# Designing a nanobody against YtmI

The target was YtmI, a putative N-acetyltransferase from Bacillales.

Target sequence: MGKLAFYQATEDNVSEIKELTLKAYASIRDLGIHFAAATADDALVKKNINENICFYMKDEDATVATASIRMPWSPHHGPYEIPHIWWVAVDPQYKRKGYASKILDFVEQDYLAHQLHCPSVSLGTAKEHPWLADMYIKRGYQPVGEADLGKGHQTVYLEKLLLGTEYKKR

Starting nanobody (both chains are numbered sequentially, with no antibody scheme): EVQLVESGGGLVQPGGSLRLSCVGSGRIISTYATGWYRQAPGQEPEFLARIFRNGLTPYADSVKGRFTISRDLAKSTVYLQMDYLKPEDTAVYYCNAYDGRGFRSAWGQGTQVTVSS

Predicted complex (target, then binder):
Amino acid sequence: MGKLAFYQATEDNVSEIKELTLKAYASIRDLGIHFAAATADDALVKKNINENICFYMKDEDATVATASIRMPWSPHHGPYEIPHIWWVAVDPQYKRKGYASKILDFVEQDYLAHQLHCPSVSLGTAKEHPWLADMYIKRGYQPVGEADLGKGHQTVYLEKLLLGTEYKKR
Amino acid sequence: EVQLVESGGGLVQPGGSLRLSCVGSGRIISTYATGWYRQAPGQEPEFLARIFRNGLTPYADSVKGRFTISRDLAKSTVYLQMDYLKPEDTAVYYCNAYDGRGFRSAWGQGTQVTVSS
Repeated sequence: MGKLAFYQATEDNVSEIKELTLKAYASIRDLGIHFAAATADDALVKKNINENICFYMKDEDATVATASIRMPWSPHHGPYEIPHIWWVAVDPQYKRKGYASKILDFVEQDYLAHQLHCPSVSLGTAKEHPWLADMYIKRGYQPVGEADLGKGHQTVYLEKLLLGTEYKKR
Repeated sequence: EVQLVESGGGLVQPGGSLRLSCVGSGRIISTYATGWYRQAPGQEPEFLARIFRNGLTPYADSVKGRFTISRDLAKSTVYLQMDYLKPEDTAVYYCNAYDGRGFRSAWGQGTQVTVSS
């Protein structure tokens, strides 16, 4: 594994992020799951980059993962008025290299906790795939709610405390 | 419900001063650590300062010496005093509160600060 590097996407990265996203979500489309990022086009990727914080991760020259954060003041913020992670995608060619954990570690700890001093973060995952929620629970997330998004898609929302121990000492 | 409202933004000339207010509902200000953040168009959000329940006040290096965070518990308000303002301080400013219990925090909707001649 080469050295991993993290970058914030700009409009120059629209095609690159789109191709990664579509590759990562191809199996989800085959299962009939409707997830906006799974059918991304140039406009949707550009909107995400411009309205939110979109990170991508490179292993040497390859772009292998992306994850985005909707801040609570974004036009389309998450459901709980806290930072909300969405649009998590990993190139399936690089499965079993832990890239999902690597980019989530960067977003949760290096960026939100350490750089921005954000107290907590939320994300959502498909209720039909309980192993996804289990994965996030193992990362320290806790279920906090559910929503029916009206397109055959039910979402479990989870939240992770990023600064709780430090806050209590202070 | 936990609610925060920022106010006090506006247009100010370089070198000027401005004081922002973050008013919290109920007992948010007395029981939460409150912080300030900002974001300019096309830029990353930036942490500025936090005031903890015990009165400690860490600052980001970019504003240390120019910005001062304080609070008035009787008014349920946290302030950000901004002195020696520069054009690069132009942004929307947001406040945030966190009580260290449960898995929620509160964020305000923002107040615009514009530093321009």

All structures and effects on binding described here came from computational prediction, not from measurements at the bench.

## The CDR loops around target Tyr167

The first variant was F52P/Y98L/F103W. The binder's Phe52, in CDR2, lay against target Tyr167 and Arg170. In CDR3, Tyr98 rested on target Pro119, Leu161 and Tyr167, while Phe103 grazed Glu159. Together these mutations sharply lowered predicted affinity relative to the starting nanobody, which remained the working design. The variant could not be placed reliably on the target, perhaps because two aromatic contacts had gone at once.

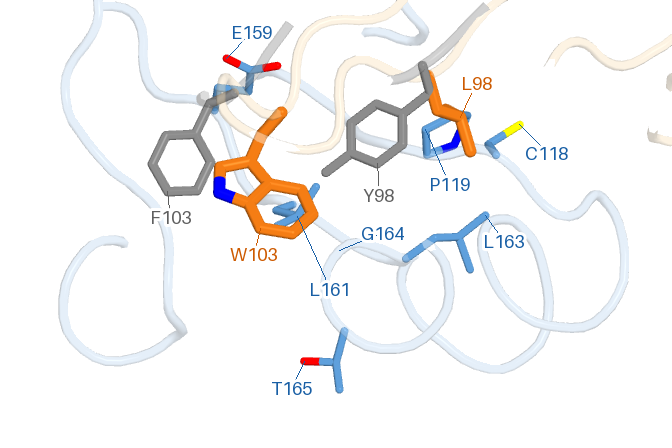
F103W and Y98L overlaid on the earlier pose near target Pro119, Glu159 and Leu161, with old side chains gray, new ones orange and target residues blue. These views use one predicted model apiece and draw its polar contacts as dashes; the description keeps to bonds found in a majority of the models.

Y32F/Y98L/G100S again replaced Tyr98, along with CDR1's Tyr32, which brushed target Tyr167, and CDR3's Gly100, which brushed Tyr167 and Lys168. In the prediction it looked like a much worse binder than the working design, and no dependable complex emerged. The shared Y98L became a suspect, since leucine lacks tyrosine's flat ring and hydroxyl.

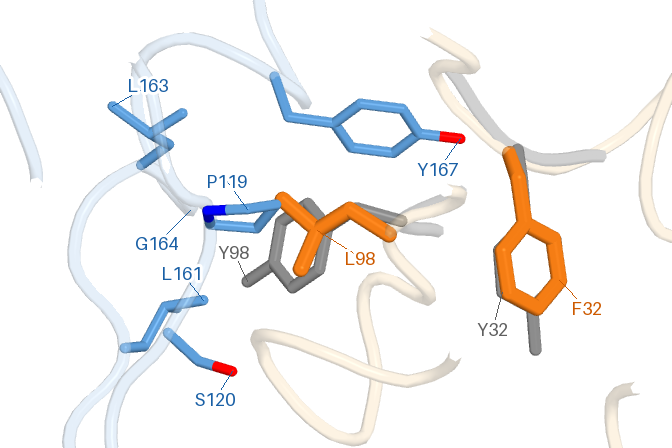
Y98L and Y32F overlaid on the earlier pose, with target Pro119, Leu161 and Tyr167.

D99R/G102N changed two peripheral CDR3 residues: Asp99 just reached target Tyr167, and Gly102 just reached Leu161. Our model estimated that the pair greatly diminished binding, leaving no credible pose. Such faint contacts did not explain the loss, although glycine can allow backbone turns that other residues resist.

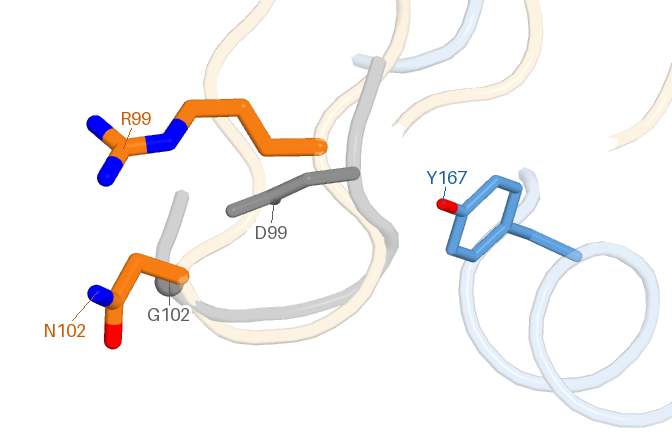
D99R and G102N overlaid on the earlier pose, with target Tyr167.

L56T/D99S/G102S put serines at the same two positions and also replaced CDR2's Leu56, which skimmed target Arg170. The binder bearing these mutations was predicted to fall far short of the working design, and its placement was uncertain. With Gly102 replaced a second time, a disturbed loop shape was a plausible but unproven cause.

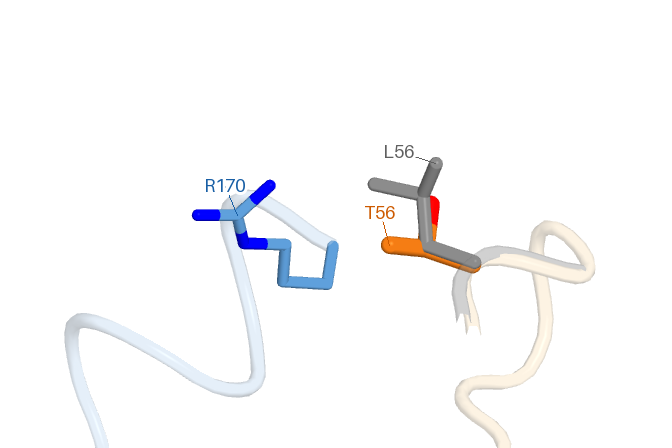
L56T overlaid on the earlier pose, beside target Arg170.

D99W/G100F/F103T rearranged the bulk of CDR3, where Asp99, Gly100 and Phe103 had only glancing contacts with target Tyr167, Lys168 and Glu159. Computed affinity decreased steeply from that of the working design. There was no trustworthy pose to inspect, but two large neighboring rings may have crowded the loop.

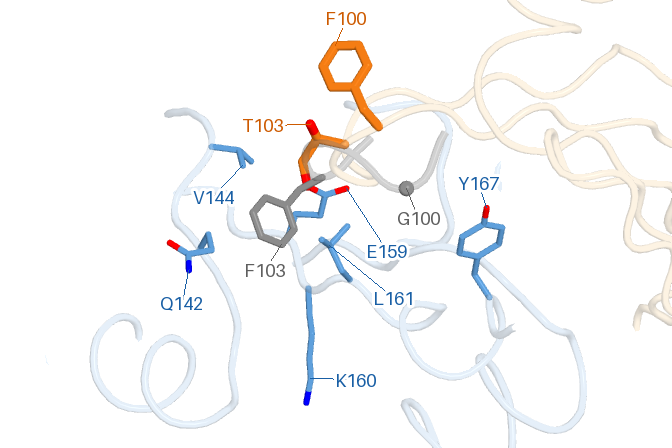
F103T and G100F, with target Val144, Glu159, Leu161 and Tyr167.

## CDR2 and CDR3 near target His117 and Pro119

P58E/D99R/R101E redistributed charge. Neither Pro58 in CDR2 nor Arg101 in CDR3 touched the target consistently, and Asp99 only brushed target Tyr167. The model suggested that this variant probably bound more tightly, and it became the working design.

The new Glu58 hydrogen-bonded to target His117 and formed a salt bridge with Arg170, while Arg99 and Glu101 made no lasting contact. The binder's Arg50 gained a hydrogen bond to target Tyr167 and its Trp107 settled against Glu81, although Tyr98 lost touch with Leu161. A carboxylate suits a histidine and an arginine, so Glu58 was the likeliest contributor, though it was not tested alone. D99R was evidently tolerable in this company.

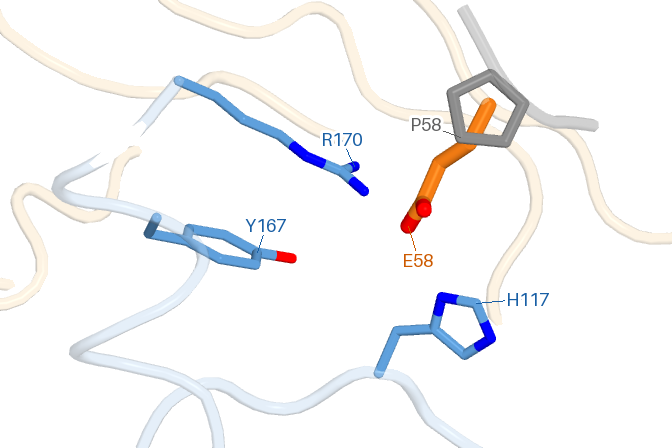
P58E, with target His117, Tyr167 and Arg170.

R50Y/F103K came next. CDR2's Arg50 hydrogen-bonded to the backbone of target His117 and to Tyr167, which it also leaned on. The binder's Phe103 now lay against target Tyr80, Val144 and Glu159. The predicted effect was a large fall in affinity from the working design, with no reliable pose. Tyrosine probably could not reproduce arginine's bridging hydrogen bonds, and lysine gave up an aromatic surface.

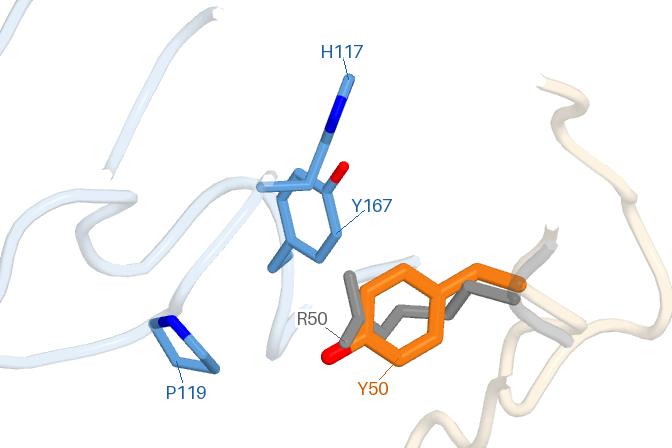
R50Y, with target His117, Pro119 and Tyr167.

In N54T/Y98I/G100R, CDR2's Asn54 had rested on target Arg170, Tyr98 on Pro119, Ser120 and Tyr167, and Gly100 had grazed Leu161 and Lys168. As modelled, the variant looked far weaker than the working design and found no convincing placement. Losing the Tyr98 ring, or putting a positive charge near target Lys168, could each have contributed.

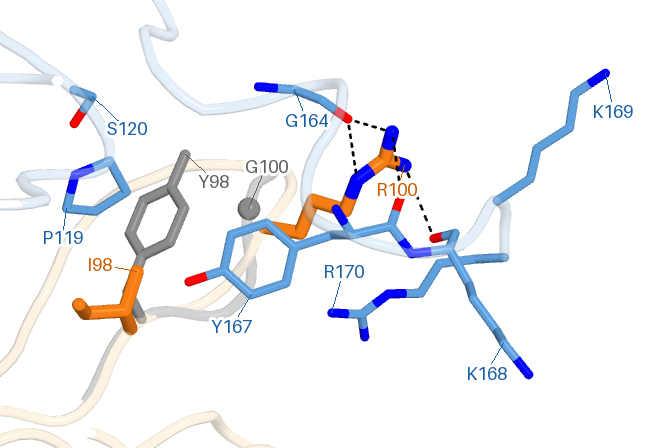
Y98I and G100R, with target Pro119, Tyr167 and Lys168.

E58R/Y98E reversed the charge of Glu58, the partner of target His117 and Arg170, and put an acid where Tyr98 had covered Pro119, Ser120 and Tyr167. Our model estimated much poorer binding than for the working design and could not settle on a complex. Arg58 would be expected to repel target Arg170, and glutamate is a poor match for proline and tyrosine rings.

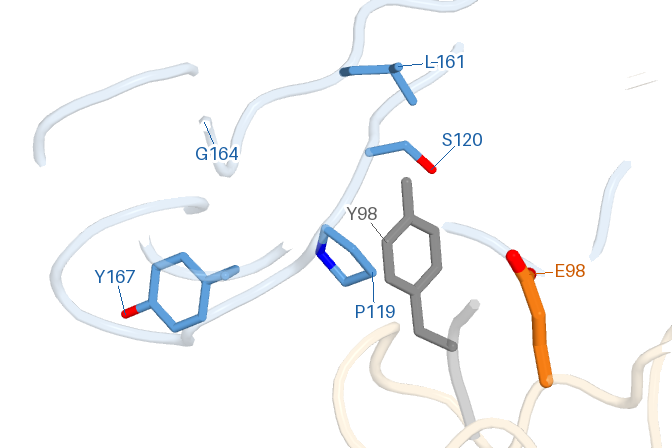
Y98E, with target Pro119, Ser120 and Tyr167.

N96G/F103W altered two CDR3 residues. Asn96 by now had no persistent target contact, and Phe103 lay on target Tyr80, Val144 and Glu159. The binder bearing this pair far outperformed the working design in the prediction and took its place.

Trp103 occupied a different patch, against target Pro119, Ser120, Leu161, Tyr167 and Lys168. Gly96 made no stable contact, and the binder's Gln39 stopped resting on target Trp73. The broad indole probably suited this largely nonpolar patch, and glycine may have helped the loop present it. The two effects could not be separated, but F103W now seemed a less likely culprit in the first variant.

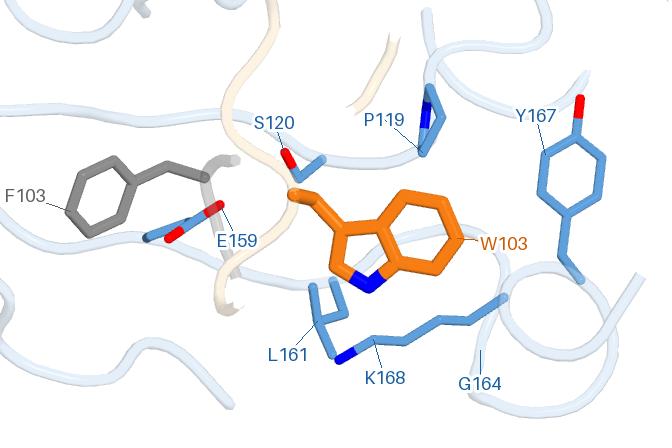
F103W, with target Pro119, Ser120, Leu161, Tyr167 and Lys168.

## The target's C-terminal tail and the loops facing it

R53W/Y98I/W103M replaced CDR2's Arg53, which hydrogen-bonded to the backbone of target Lys169 and paired its own main chain with that of Arg170. It also removed Tyr98 from target Pro119 and Trp103 from its new patch. Computed affinity dropped far below that of the working design, and the pose became unreliable. With three contacting side chains changed, no single one could be blamed.

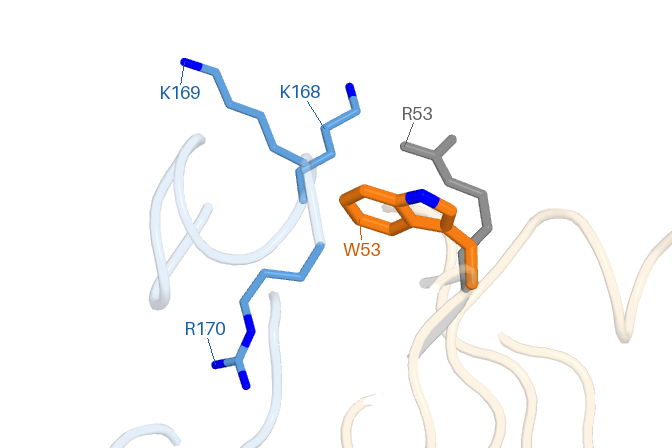
R53W overlaid on the earlier pose, with target Lys168, Lys169 and Arg170.

R53F/E101H/G102L revisited Arg53 and its bonds to the target's tail. The binder's Glu101 had only brushed target Lys168, and Gly102 had skimmed Ser120, Glu159 and Lys168. By the model's account, this variant probably bound less tightly than the working design.

Phe53 kept the main-chain bond to target Arg170 and lay against it, but lost the bond to Lys169. His101 hydrogen-bonded to target Glu159, Leu102 found no regular partner, and the binder's Ser105 met Glu81. These additions apparently did not make up for losing arginine's hydrogen-bond donors, the flexibility of Gly102, or both.

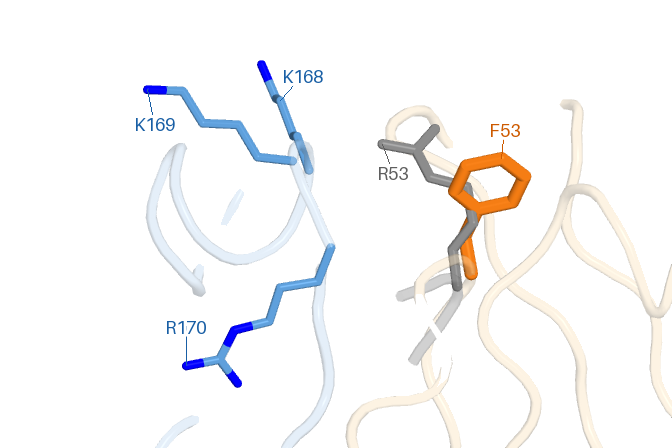
R53F, with target Lys168, Lys169 and Arg170.

R53Y/Y98M/A106R tried another ring in place of Arg53 on the target's Lys169 and Arg170. It also changed Tyr98, on target Pro119, and CDR3's Ala106, which just reached Glu81. The mutations lowered predicted affinity substantially, so the working design stood.

Tyr53 leaned on target Arg170, but its position's hydrogen bonds to the tail were gone. Met98 still touched target Pro119, and Arg106 lay against Glu81 without a salt bridge. Mere contact seemed a poor substitute for the lost bonds and the Tyr98 ring.

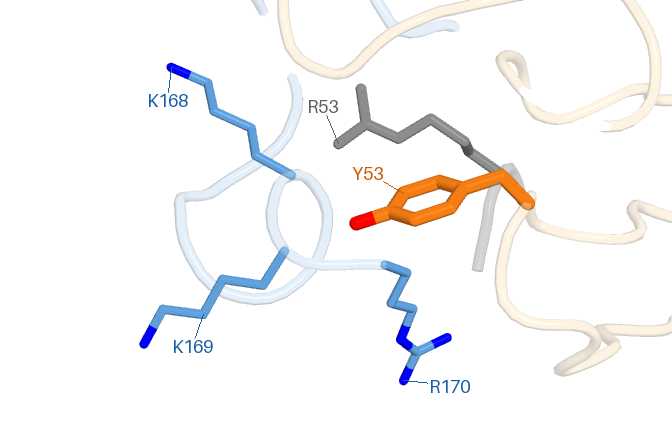
R53Y, with target Lys168, Lys169 and Arg170.

R50F/F52V changed the two CDR2 residues around target Tyr167: Arg50, which bonded to it and to the His117 backbone, and Phe52, which lay against it and Arg170. The variant looked, computationally, like a far worse binder than the working design, with no well-defined pose. Phenylalanine's side chain cannot donate arginine's hydrogen bonds, and valine was probably too short to replace a ring.

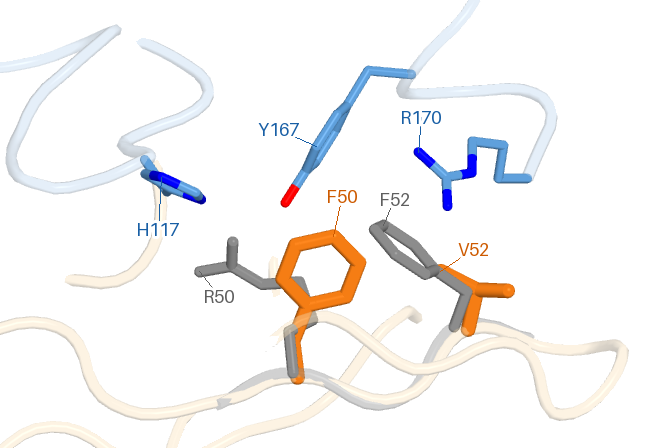
R50F and F52V overlaid on the earlier pose, with target His117, Tyr167 and Arg170.

## CDR1, CDR2 and CDR3 in and around the contact surface

I28T/R99P involved Ile28 in CDR1 and Arg99 in CDR3, neither of which held a contact with the target. Our model estimated that the pair boosted binding, and it became the working design.

Neither new residue engaged the target either. The binder's Ser105 came to rest on target Glu81, while Asn54 left Arg170. These shifts did not clearly explain the gain. Proline may have stiffened CDR3 beside Tyr98, which now hydrogen-bonded to target Ser120.

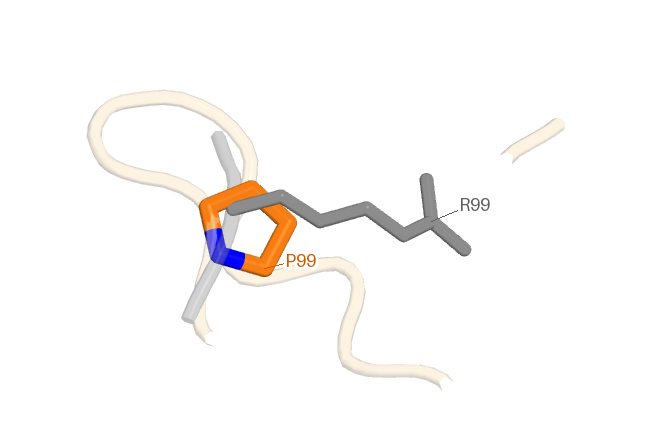
R99P, with no target residue near enough to be drawn.

F52P/Y98L/P99R took Phe52 off target Tyr167 and Arg170, removed Tyr98 from Pro119 and Ser120, and returned the noncontacting Pro99 to arginine. The binder bearing them was predicted to underperform the working design by a wide margin.

Pro52 and Arg99 made no sustained contact. Leu98 reached only target Pro119, without the Ser120 hydrogen bond, and the binder's Arg53 no longer lay against Arg170. Since Arg99 had been acceptable earlier, the lost rings probably accounted for much of the drop.

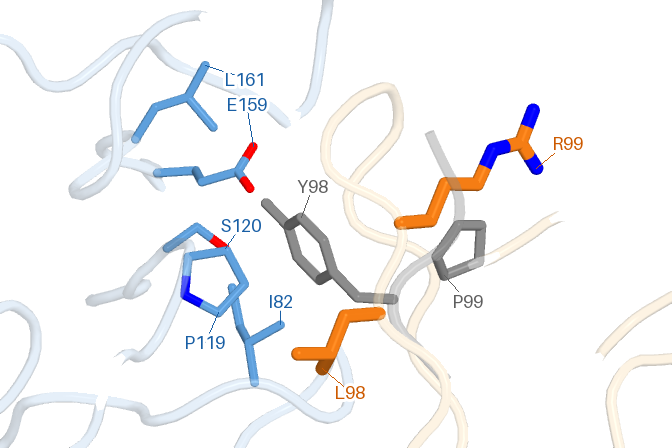
Y98L and P99R, with target Pro119, Ser120 and Leu161.

R50M/R53L/G100R replaced Arg50, bonded to target His117 and Tyr167, and Arg53, now bonded along the backbone of Lys168, Lys169 and Arg170. Gly100 had only grazed target Lys168. Modelled affinity decreased heavily against the working design, and no pose was convincing. Methionine and leucine kept some of arginine's hydrocarbon bulk, which suggested that the guanidinium groups mattered, although Arg100 may also have hurt.

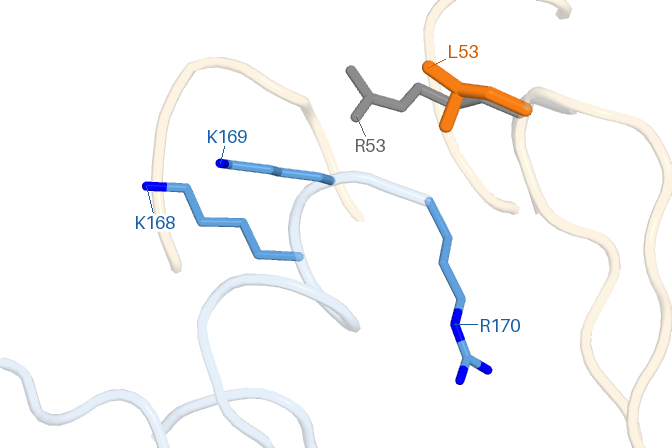
R53L overlaid on the earlier pose, with target Lys168, Lys169 and Arg170.

## What YtmI wants from a binder

The best design overall carried I28T/P58E/N96G/D99P/R101E/F103W. It was predicted to bind far better than the starting nanobody, and its interface was modelled with confidence.

Final sequence: EVQLVESGGGLVQPGGSLRLSCVGSGRTISTYATGWYRQAPGQEPEFLARIFRNGLTEYADSVKGRFTISRDLAKSTVYLQMDYLKPEDTAVYYCGAYPGEGWRSAWGQGTQVTVSS

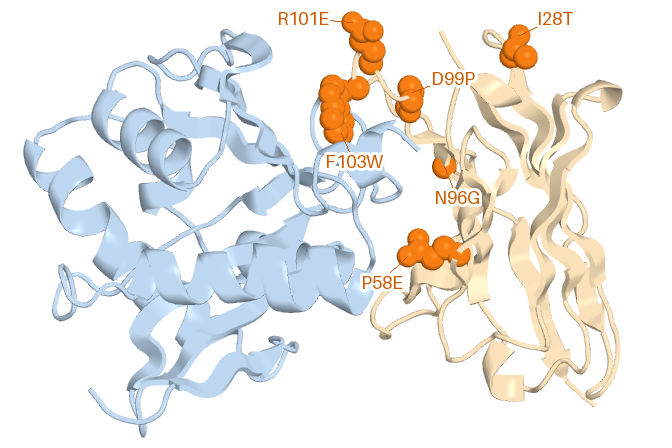
The final complex, with the target pale blue, the binder pale orange and side chains that differ from the start as orange spheres.

Much of the interface came from the nanobody's framework, which was never mutated. Its Tyr37, Pro45, Phe47, Tyr94 and Trp107 together covered target Ile53, Met71, Pro72, Trp73, Leu116 and His117. The binder's Gln39 and Glu44 added hydrogen bonds to target Trp73 and Gln115, respectively.

In CDR2, the predictions favor arginine at binder positions 50 and 53, donating hydrogen bonds to the target's backbone at His117 and along the tail. That the tail is itself basic appears to be no obstacle, probably because the partners are backbone atoms. They also favor Phe52 against target Tyr167 and Arg170, and an acid at 58, which in the final model bonded to His117 and Tyr167 rather than Arg170.

In CDR3, they favor Tyr98 over target Pro119 and Ser120, with Gly96, Pro99 and Trp103 around it. Trp103 arrived with the largest predicted gain, but its contacts did not persist in the final model, so its role is less certain.

The predictions argue against putting aromatic or aliphatic residues in place of Arg50 or Arg53, removing the rings at 52 and 98, making 58 positive, or replacing Gly100 or Gly102. Every variant that did so was predicted to bind less well, but each carried other mutations too, so these preferences remain inferences.